# Reading a Minibinder Interface on a PadR-Family Regulator

The target is a DNA-binding PadR-family transcriptional regulator from Demequina, and the sequence used here may be only one domain of it. PadR-family proteins are regulators that control transcription by binding DNA.

Target sequence: MADLKEELSETMYCILLSLREERHGYGIIQHVADFTAGYVQIGAGTIYTSLKKLEHAGWIDRTRTEERRHYYVLTERGTRALAEQTRRIERLYAYGRGIA

The binder is an 88-residue minibinder, and helix 1 makes most of its contacts.

Starting binder sequence: DEEEEEEEEEEEEEEEEQEQEQDIEDMVDFILDFFEEMMERNRRGGQGQQGRKFTDDDIRFLRRSINSAVRRGDSSFLRRLLRIMSRA

The two are predicted to dock like this:
Amino acid sequence: MADLKEELSETMYCILLSLREERHGYGIIQHVADFTAGYVQIGAGTIYTSLKKLEHAGWIDRTRTEERRHYYVLTERGTRALAEQTRRIERLYAYGRGIA
Amino acid sequence: DEEEEEEEEEEEEEEEEQEQEQDIEDMVDFILDFFEEMMERNRRGGQGQQGRKFTDDDIRFLRRSINSAVRRGDSSFLRRLLRIMSRA
């Protein structure tokens, strides 16, 4: 799993969350903006580089292509990576609230 | 000591180079798909709200430019296009 700052950024975490269902790049951008109420807005170039990194790491798979539109979804490995990051966020959240 | 540092630097350089070289074709597909999405939105609007938008000729020119850059291995041109697009 990634260490420290090379771990999932907020942007990559949101991308993985959106890919629990099959989506293409622009659909990810829209979905992330929607579920974060606009707090996380991903640029087209950023989504491209993020998807390439996640695919290279084996965390997402390209499921199908319609003409030039590529669709992605989490792999089993990506699902585990998402769960691990969620646990990390839970720890930070609990500590920040004084619950730790 | 020096060997460990060299290995880490070498790995980072290799990953960046491989991603850049291996990504050119996917980058072309992504850029073209993004522009087609924009064209779809303009057509469905049907109003021509801002007058002249990207024409089919503009898209054809972009595709030729991207293909030319791919044949030259000019990844810096393609990355500049992606940077411009990320303002959307």

The chemical problem is a site with two characters. One part is greasy and aromatic, with the target's Tyr26, Ile29, Ala44, Ile47 and Tyr48. The other is basic, with the target's Arg62, Arg68 and Arg69, and His70 nearby. A binder has to serve both at once. Every structure and every outcome below was computed; nothing was measured in a laboratory.

Each candidate changed two binder residues in the current lead, which at first was the starting design.

## Met27→Val and Asp33→Tyr

Both residues sit on helix 1. Met27 lay against the target's Tyr48, while Asp33 rested on Arg68 and Arg69 and formed a salt bridge with Arg69. With these substitutions in place, the target was predicted to be engaged worse than by the current lead, which stayed as it was. The model gave no reliable view of the new contacts. A likely factor is that tyrosine has no negative charge to offer Arg69, though the change at Met27 may have contributed.

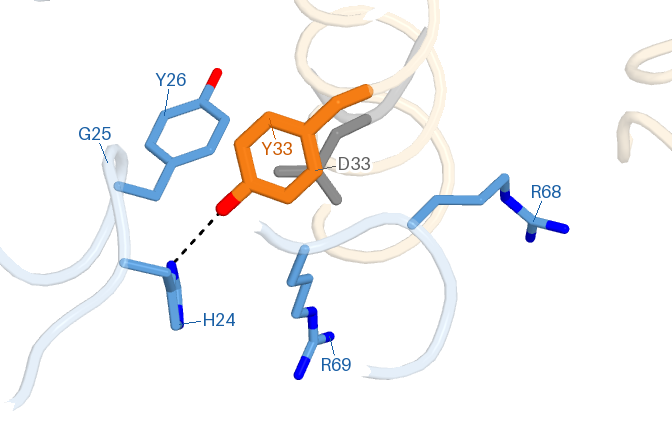
Asp33→Tyr on the binder, old side chain gray and new one orange, with the target's His24, Gly25, Tyr26, Arg68 and Arg69 in blue. These views use one predicted model apiece and draw its polar contacts as dashes; the description keeps to bonds found in a majority of the models.

## Met27→Trp and Asp29→Trp

Met27 came up again, this time alongside Asp29, one helical turn away from Asp33, which hydrogen-bonded to the target's His70 and lay against it. Given both tryptophans, the variant was expected to fall short of the current lead in binding the target, and it was dropped. Its contacts could not be read with confidence. Two bulky side chains may have been hard to fit here, and the second also removed an acid from beside His70.

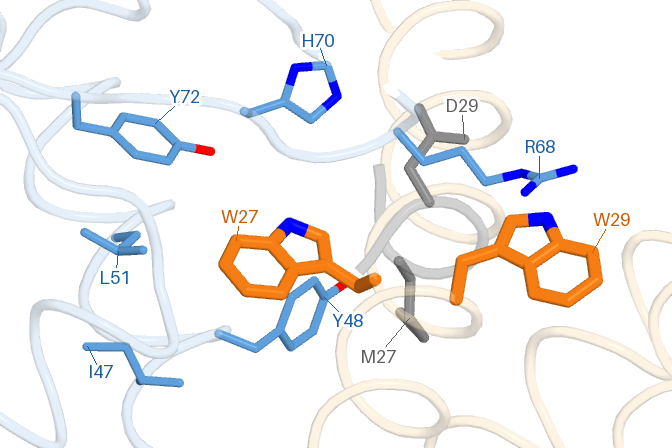
Met27→Trp and Asp29→Trp on the binder, with the target's Ile47, Tyr48, Leu51, Arg68, His70 and Tyr72.

## Asp33→Gln and Arg41→Phe

Asp33 still held its salt bridge to Arg69. Arg41, near the end of helix 1, packed against the target's Tyr26 and hydrogen-bonded to it. Of the two, the better predicted binder was the current lead, not the variant with Gln33 and Phe41. The new interface was again too uncertain to describe. Glutamine is polar but uncharged, so the loss of the charge pairing with Arg69 is a plausible cause; the part played by Phe41 cannot be separated out.

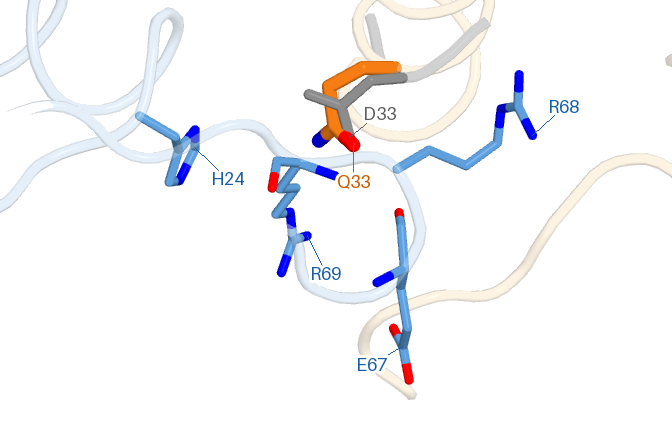
Asp33→Gln on the binder, with the target's His24, Glu67, Arg68 and Arg69.

## Met85→Tyr and Ser86→Asn

These neighbors sit near the end of helix 3, where Met85 touched the target's Ala44 and Ser86 touched Gly43. The variant was predicted to bind the target far more tightly than the current lead, so both substitutions were carried forward.

Neither new side chain held a steady contact with the target. Instead, the binder's pose shifted. Phe34 now reached Ile29, Met38 packed on Tyr26, and Glu37 hydrogen-bonded to His24. Arg41 lost its hydrogen bond to Tyr26, and the binder's Arg63 no longer sat close to the like-charged Arg68. The gain probably came through this resettling, but the contacts do not show which substitution drove it.

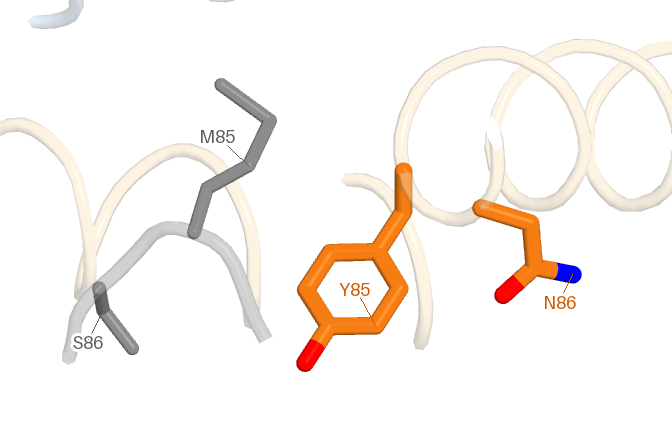
Met85→Tyr and Ser86→Asn, with the old binder laid onto the new pose; no target residue is close enough to be drawn.

## Met27→Leu and Arg79→Phe

In the new lead, Met27 still packed against Tyr48, while Arg79 on helix 3 had no steady contact with the target. For the variant carrying Leu27 and Phe79, predicted affinity decreased greatly relative to the current lead, which was kept. No dependable set of new contacts emerged. Leucine is greasy, as methionine is, so the known contacts do not explain so large a drop, and either substitution could be responsible.

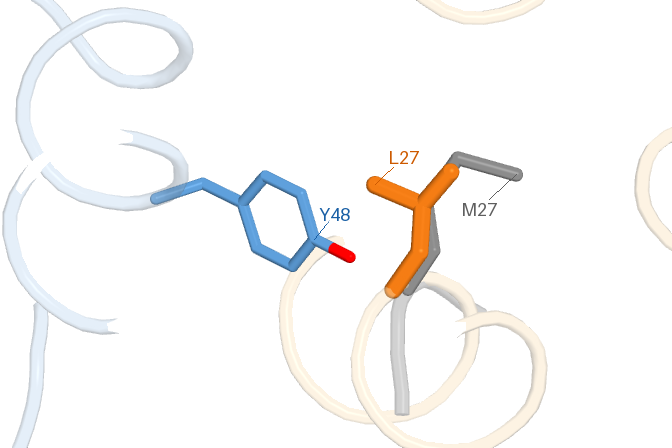
Met27→Leu on the binder, with the target's Tyr48.

## Asp33→Glu and Arg41→Glu

Asp33 kept its place against Arg68 and Arg69, and Arg41 now packed on Tyr26 and hydrogen-bonded to Gln30. The likely effect of the two glutamates was that binding gets weaker, by prediction, and the lead did not change.

Glu33 kept the salt bridge with Arg69 and gained a hydrogen bond to His24, but no longer packed on Arg68. Glu41 hydrogen-bonded to Tyr26. Asp29 picked up a salt bridge with Arg68, while Glu37 lost its hydrogen bond to His24. Glutamate has the same charge as aspartate but is longer, which may have disturbed a close-fitting arrangement.

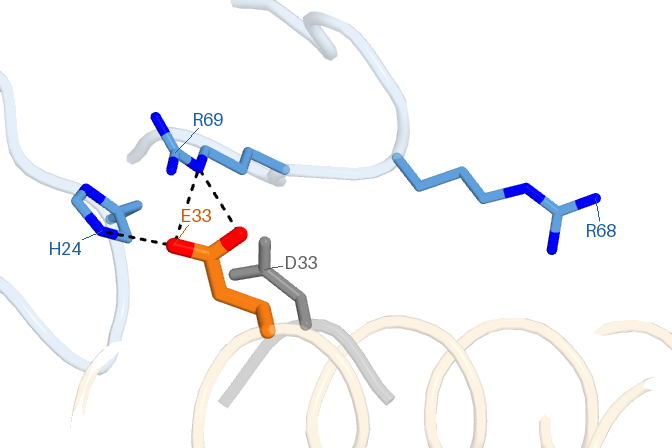
Asp33→Glu on the binder, with the target's His24, Arg68 and Arg69.

## Phe30→Leu and Phe34→Val

These two helix 1 residues faced the greasy part of the site. Phe30 packed on Ala44, Ile47 and Tyr48; Phe34 packed on Tyr26, Ile29 and Ala44. With both trimmed, the target was predicted to be engaged far worse than by the current lead, and neither substitution was kept.

Leu30 still met Ile47 and Tyr48 but lost Ala44, and Val34 made only faint contact with its three former partners. A few polar contacts appeared around Asp29 and Asp33, while Leu32, Glu37 and Arg41 each lost one. The smaller side chains probably left the greasy surface poorly filled.

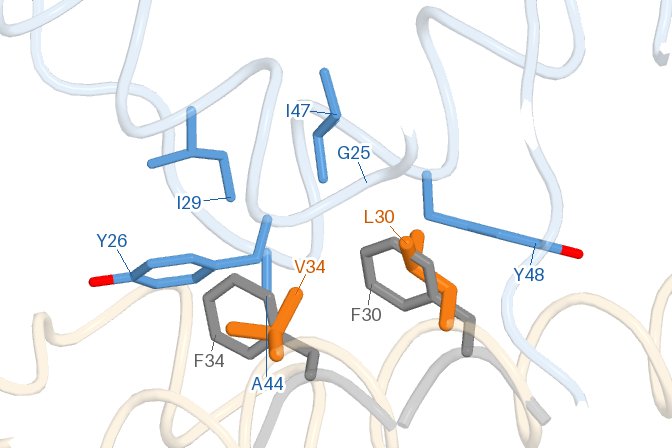
Phe30→Leu and Phe34→Val on the binder, with the target's Gly25, Tyr26, Ile29, Ala44, Ile47 and Tyr48.

## Phe30→Tyr and Leu32→Ser

Phe30 had the same three partners as before, and Leu32 lay against the target's Arg68. Given Tyr30 and Ser32, the variant was expected to fall far short of the current lead in binding the target, so the lead stood. The modelled contacts were not trustworthy enough to list. Both substitutions add a polar hydroxyl where the lead had a purely nonpolar side chain, which may be the common fault.

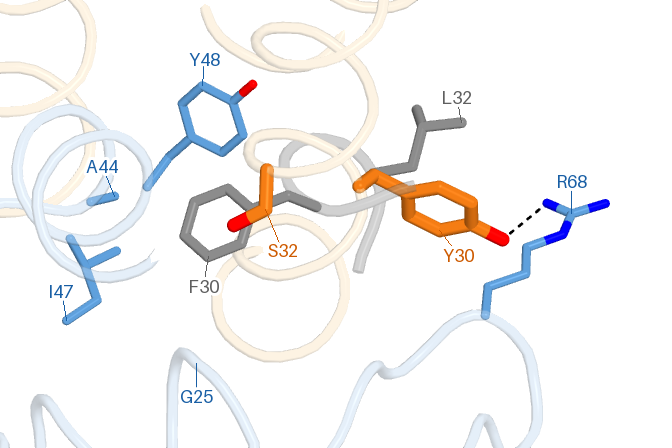
Phe30→Tyr and Leu32→Ser on the binder, with the target's Gly25, Ala44, Ile47, Tyr48 and Arg68.

## Asp33→Trp and Met38→Glu

Asp33 was bridging to Arg69, and Met38 packed on Tyr26. Of the two, the better predicted binder was the current lead, by a wide margin over the variant with Trp33 and Glu38. The variant's contacts stayed unclear. The pair put a large neutral ring beside the arginines and a charge beside an aromatic residue, so both ends of the swap may have hurt.

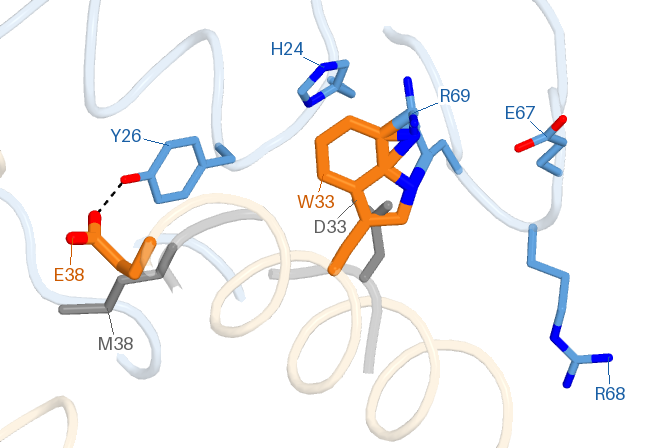
Asp33→Trp and Met38→Glu on the binder, with the target's His24, Tyr26, Glu67, Arg68 and Arg69.

## Glu37→Met and Arg41→Glu

Glu37 did several jobs: a hydrogen bond to His24, packing on Tyr26 and a salt bridge with Arg69. Arg41 packed on Tyr26 and hydrogen-bonded to Gln30. The variant was predicted to bind the target about as well as the current lead, which was retained.

Met37 packed on His24 and Tyr26, Glu41 packed on and hydrogen-bonded to Tyr26, and Asp33 gained a hydrogen bond to His24. Greasy packing may have offset the lost charge pairing.

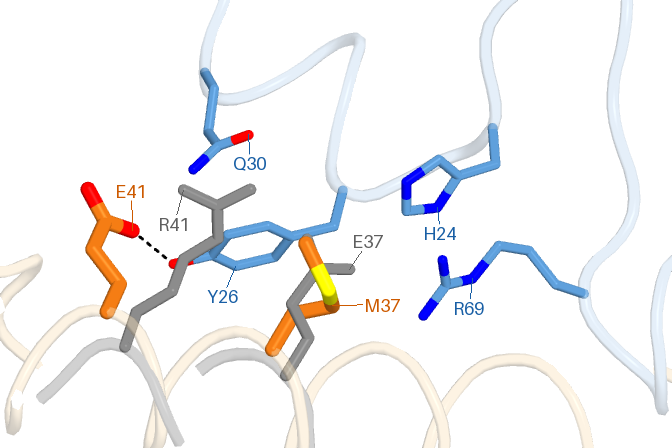
Glu37→Met and Arg41→Glu on the binder, with the target's His24, Tyr26, Gln30 and Arg69.

## Glu36→Asp and Arg60→Ala

Glu36 on helix 1 and Arg60 on helix 2 had no steady contact with the target in the current lead. For the variant with Asp36 and Ala60, predicted affinity increased relative to that lead, and both substitutions were carried forward. The new residues made no steady contact either, so the interface does not explain the gain or say which change mattered.

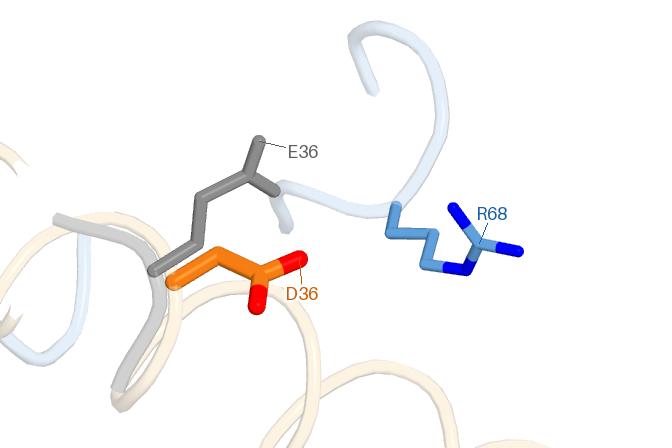
Glu36→Asp on the binder, with the target's Arg68.

## Asp33→Ala and Phe61→Tyr

Asp33 still paired with Arg69, and Phe61 on helix 2 packed on Ala44, Gly45 and Tyr48. The likely effect of the two substitutions was that binding gets much weaker, by prediction, and the lead was unchanged. The new contacts could not be resolved. Alanine removes both the charge and most of the side chain at position 33, though Tyr61 may share the blame.

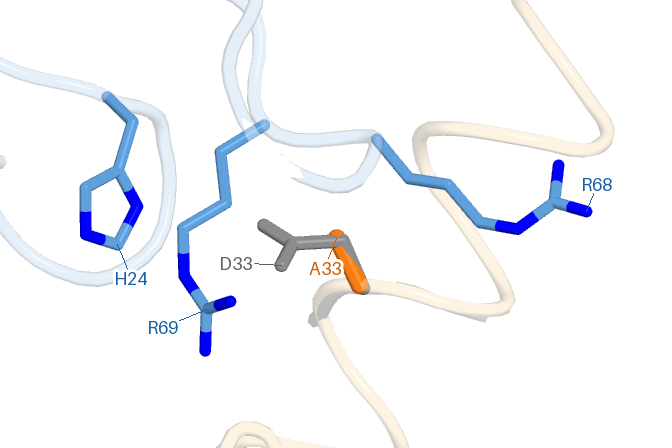
Asp33→Ala on the binder, with the target's His24, Arg68 and Arg69.

## Phe34→Val and Asn86→Asp

Phe34 packed on Tyr26, Ile29 and Ala44; Asn86 had no steady contact. With both substitutions in place, the target was predicted to be engaged far worse than by the current lead, which remained.

Val34 kept Tyr26 and touched Gly25, but lost Ile29 and Ala44. Arg52 reached Ile29, Asp33 no longer packed on Arg68, and Asp86 touched nothing steadily. Valine's smaller size is the likelier cause, although Asp86 cannot be ruled out.

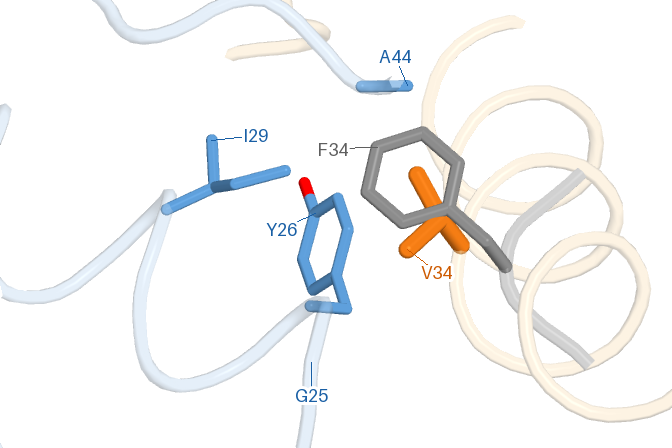
Phe34→Val on the binder, with the target's Gly25, Tyr26, Ile29 and Ala44.

## Phe30→Leu and Asp33→Glu

This pair touched both halves of the site: Phe30 on Ala44, Ile47 and Tyr48, and Asp33 on the two arginines. Given Leu30 and Glu33, the variant was expected to fall far short of the current lead in binding the target, and it was set aside. No clear interface was predicted. Losing the aromatic ring and lengthening the acid may both have mattered.

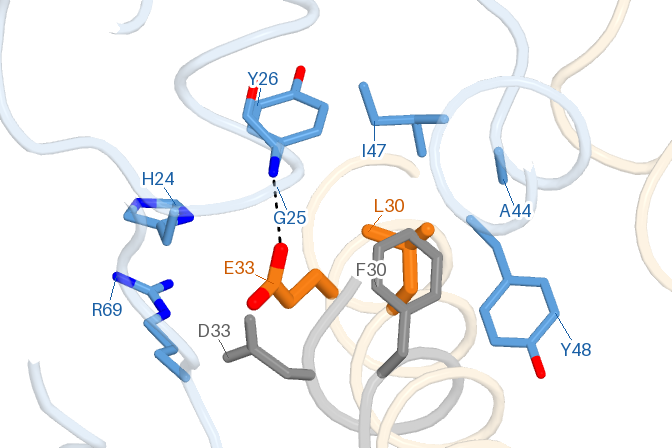
Phe30→Leu and Asp33→Glu on the binder, with the target's His24, Gly25, Tyr26, Ala44, Ile47, Tyr48 and Arg69.

## Arg41→Asn and Asp58→Phe

Arg41 packed on Tyr26, and the side chain of Asp58, on helix 2, hydrogen-bonded to the backbone of Ala44. Of the two, the better predicted binder was by far the current lead, so Asn41 and Phe58 were not adopted.

Asn41 packed on Tyr26 and hydrogen-bonded to it. Phe58 packed on Ala44, while Phe30 and Phe35 lost their contact with that residue and Glu37 lost His24. The new phenylalanine perhaps crowded out the others while giving up a polar contact.

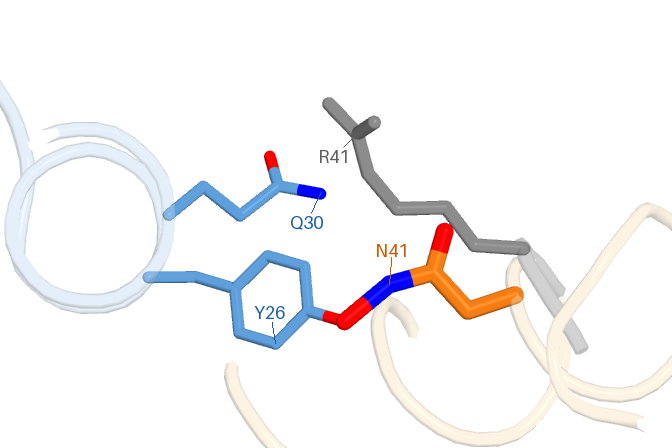
Arg41→Asn on the binder, with the target's Tyr26 and Gln30.

## Asp33→Glu and Arg41→Glu, on the newer lead

This pair had been tried before Asp36 and Ala60 were in place. Asp33 again bridged to Arg69, and Arg41 packed on Tyr26. The variant was predicted to bind the target far less tightly than the current lead, which was kept.

Glu33 packed on His24 and Arg69 and hydrogen-bonded to His24, but its salt bridge was gone. Glu41 hydrogen-bonded to Tyr26 and Gln30. Asp29 gained packing on His70, and Arg52 on Ile29. The longer acid again seems a poorer fit beside Arg69.

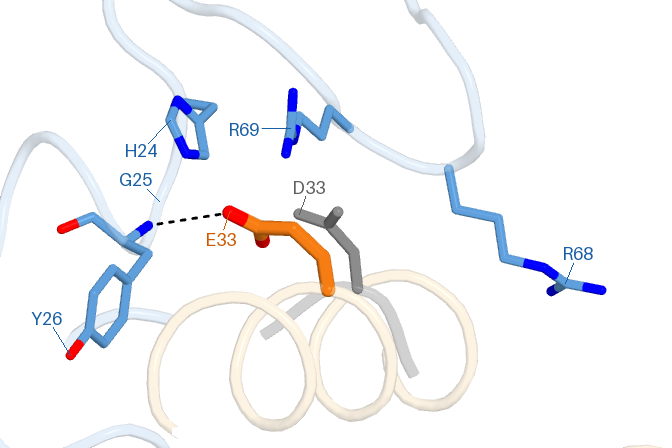
Asp33→Glu on the binder, with the target's His24, Gly25, Tyr26, Arg68 and Arg69.

## The best design

The best-ranked design carries Met85→Tyr, Ser86→Asn, Glu36→Asp and Arg60→Ala, and it was predicted to bind far better than the starting design.

Final binder sequence: DEEEEEEEEEEEEEEEEQEQEQDIEDMVDFILDFFDEMMERNRRGGQGQQGRKFTDDDIAFLRRSINSAVRRGDSSFLRRLLRIYNRA

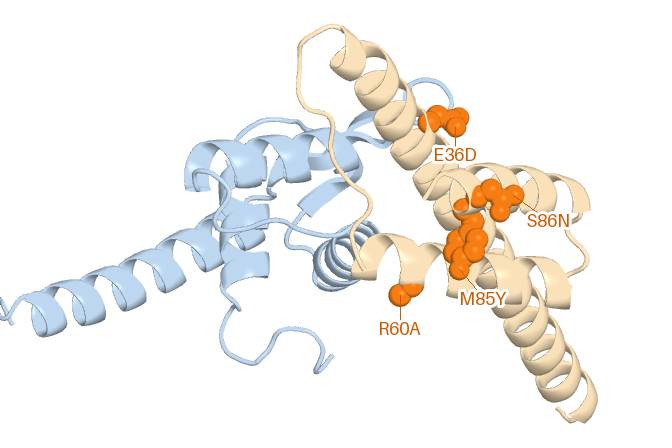
The whole final complex, target pale blue and binder pale orange, with the side chains that differ from the start as orange spheres.

## What this target wants from a binder

The predictions favor a helix 1 with two kinds of side chain. Phe30 and Phe34 cover the greasy patch around Tyr26, Ile29, Ala44, Ile47 and Tyr48, and every variant that made either one smaller, or made Phe30 more polar, ranked far worse. Phe61 adds to that cover from helix 2, but was tested only alongside a change at Asp33.

Beside Arg68 and Arg69, the predictions favor a short acid at position 33. Tyrosine, glutamine, tryptophan, alanine and glutamate all ranked lower there, though always with a partner substitution. Met27 is also best left alone on this evidence, with the same caveat.

Position 37 looks more forgiving, since methionine held level there together with Glu41. Glutamate at 41 is therefore not ruinous in itself, even though other pairs containing a change at 41 fell behind. On helix 2, the side chains of Asp57 and Asp58 hydrogen-bond to the target's backbone around Ala44, and replacing Asp58 with phenylalanine, alongside Asn41, ranked far worse.

What to avoid, then, is shrinking the phenylalanines, neutralizing or lengthening the acid at 33, and adding bulk where the fit is close. Both predicted gains came from residues without steady target contacts, so positions away from the interface deserve testing too. One open question is the binder's Arg80, which sits near the like-charged Arg68 and was never varied.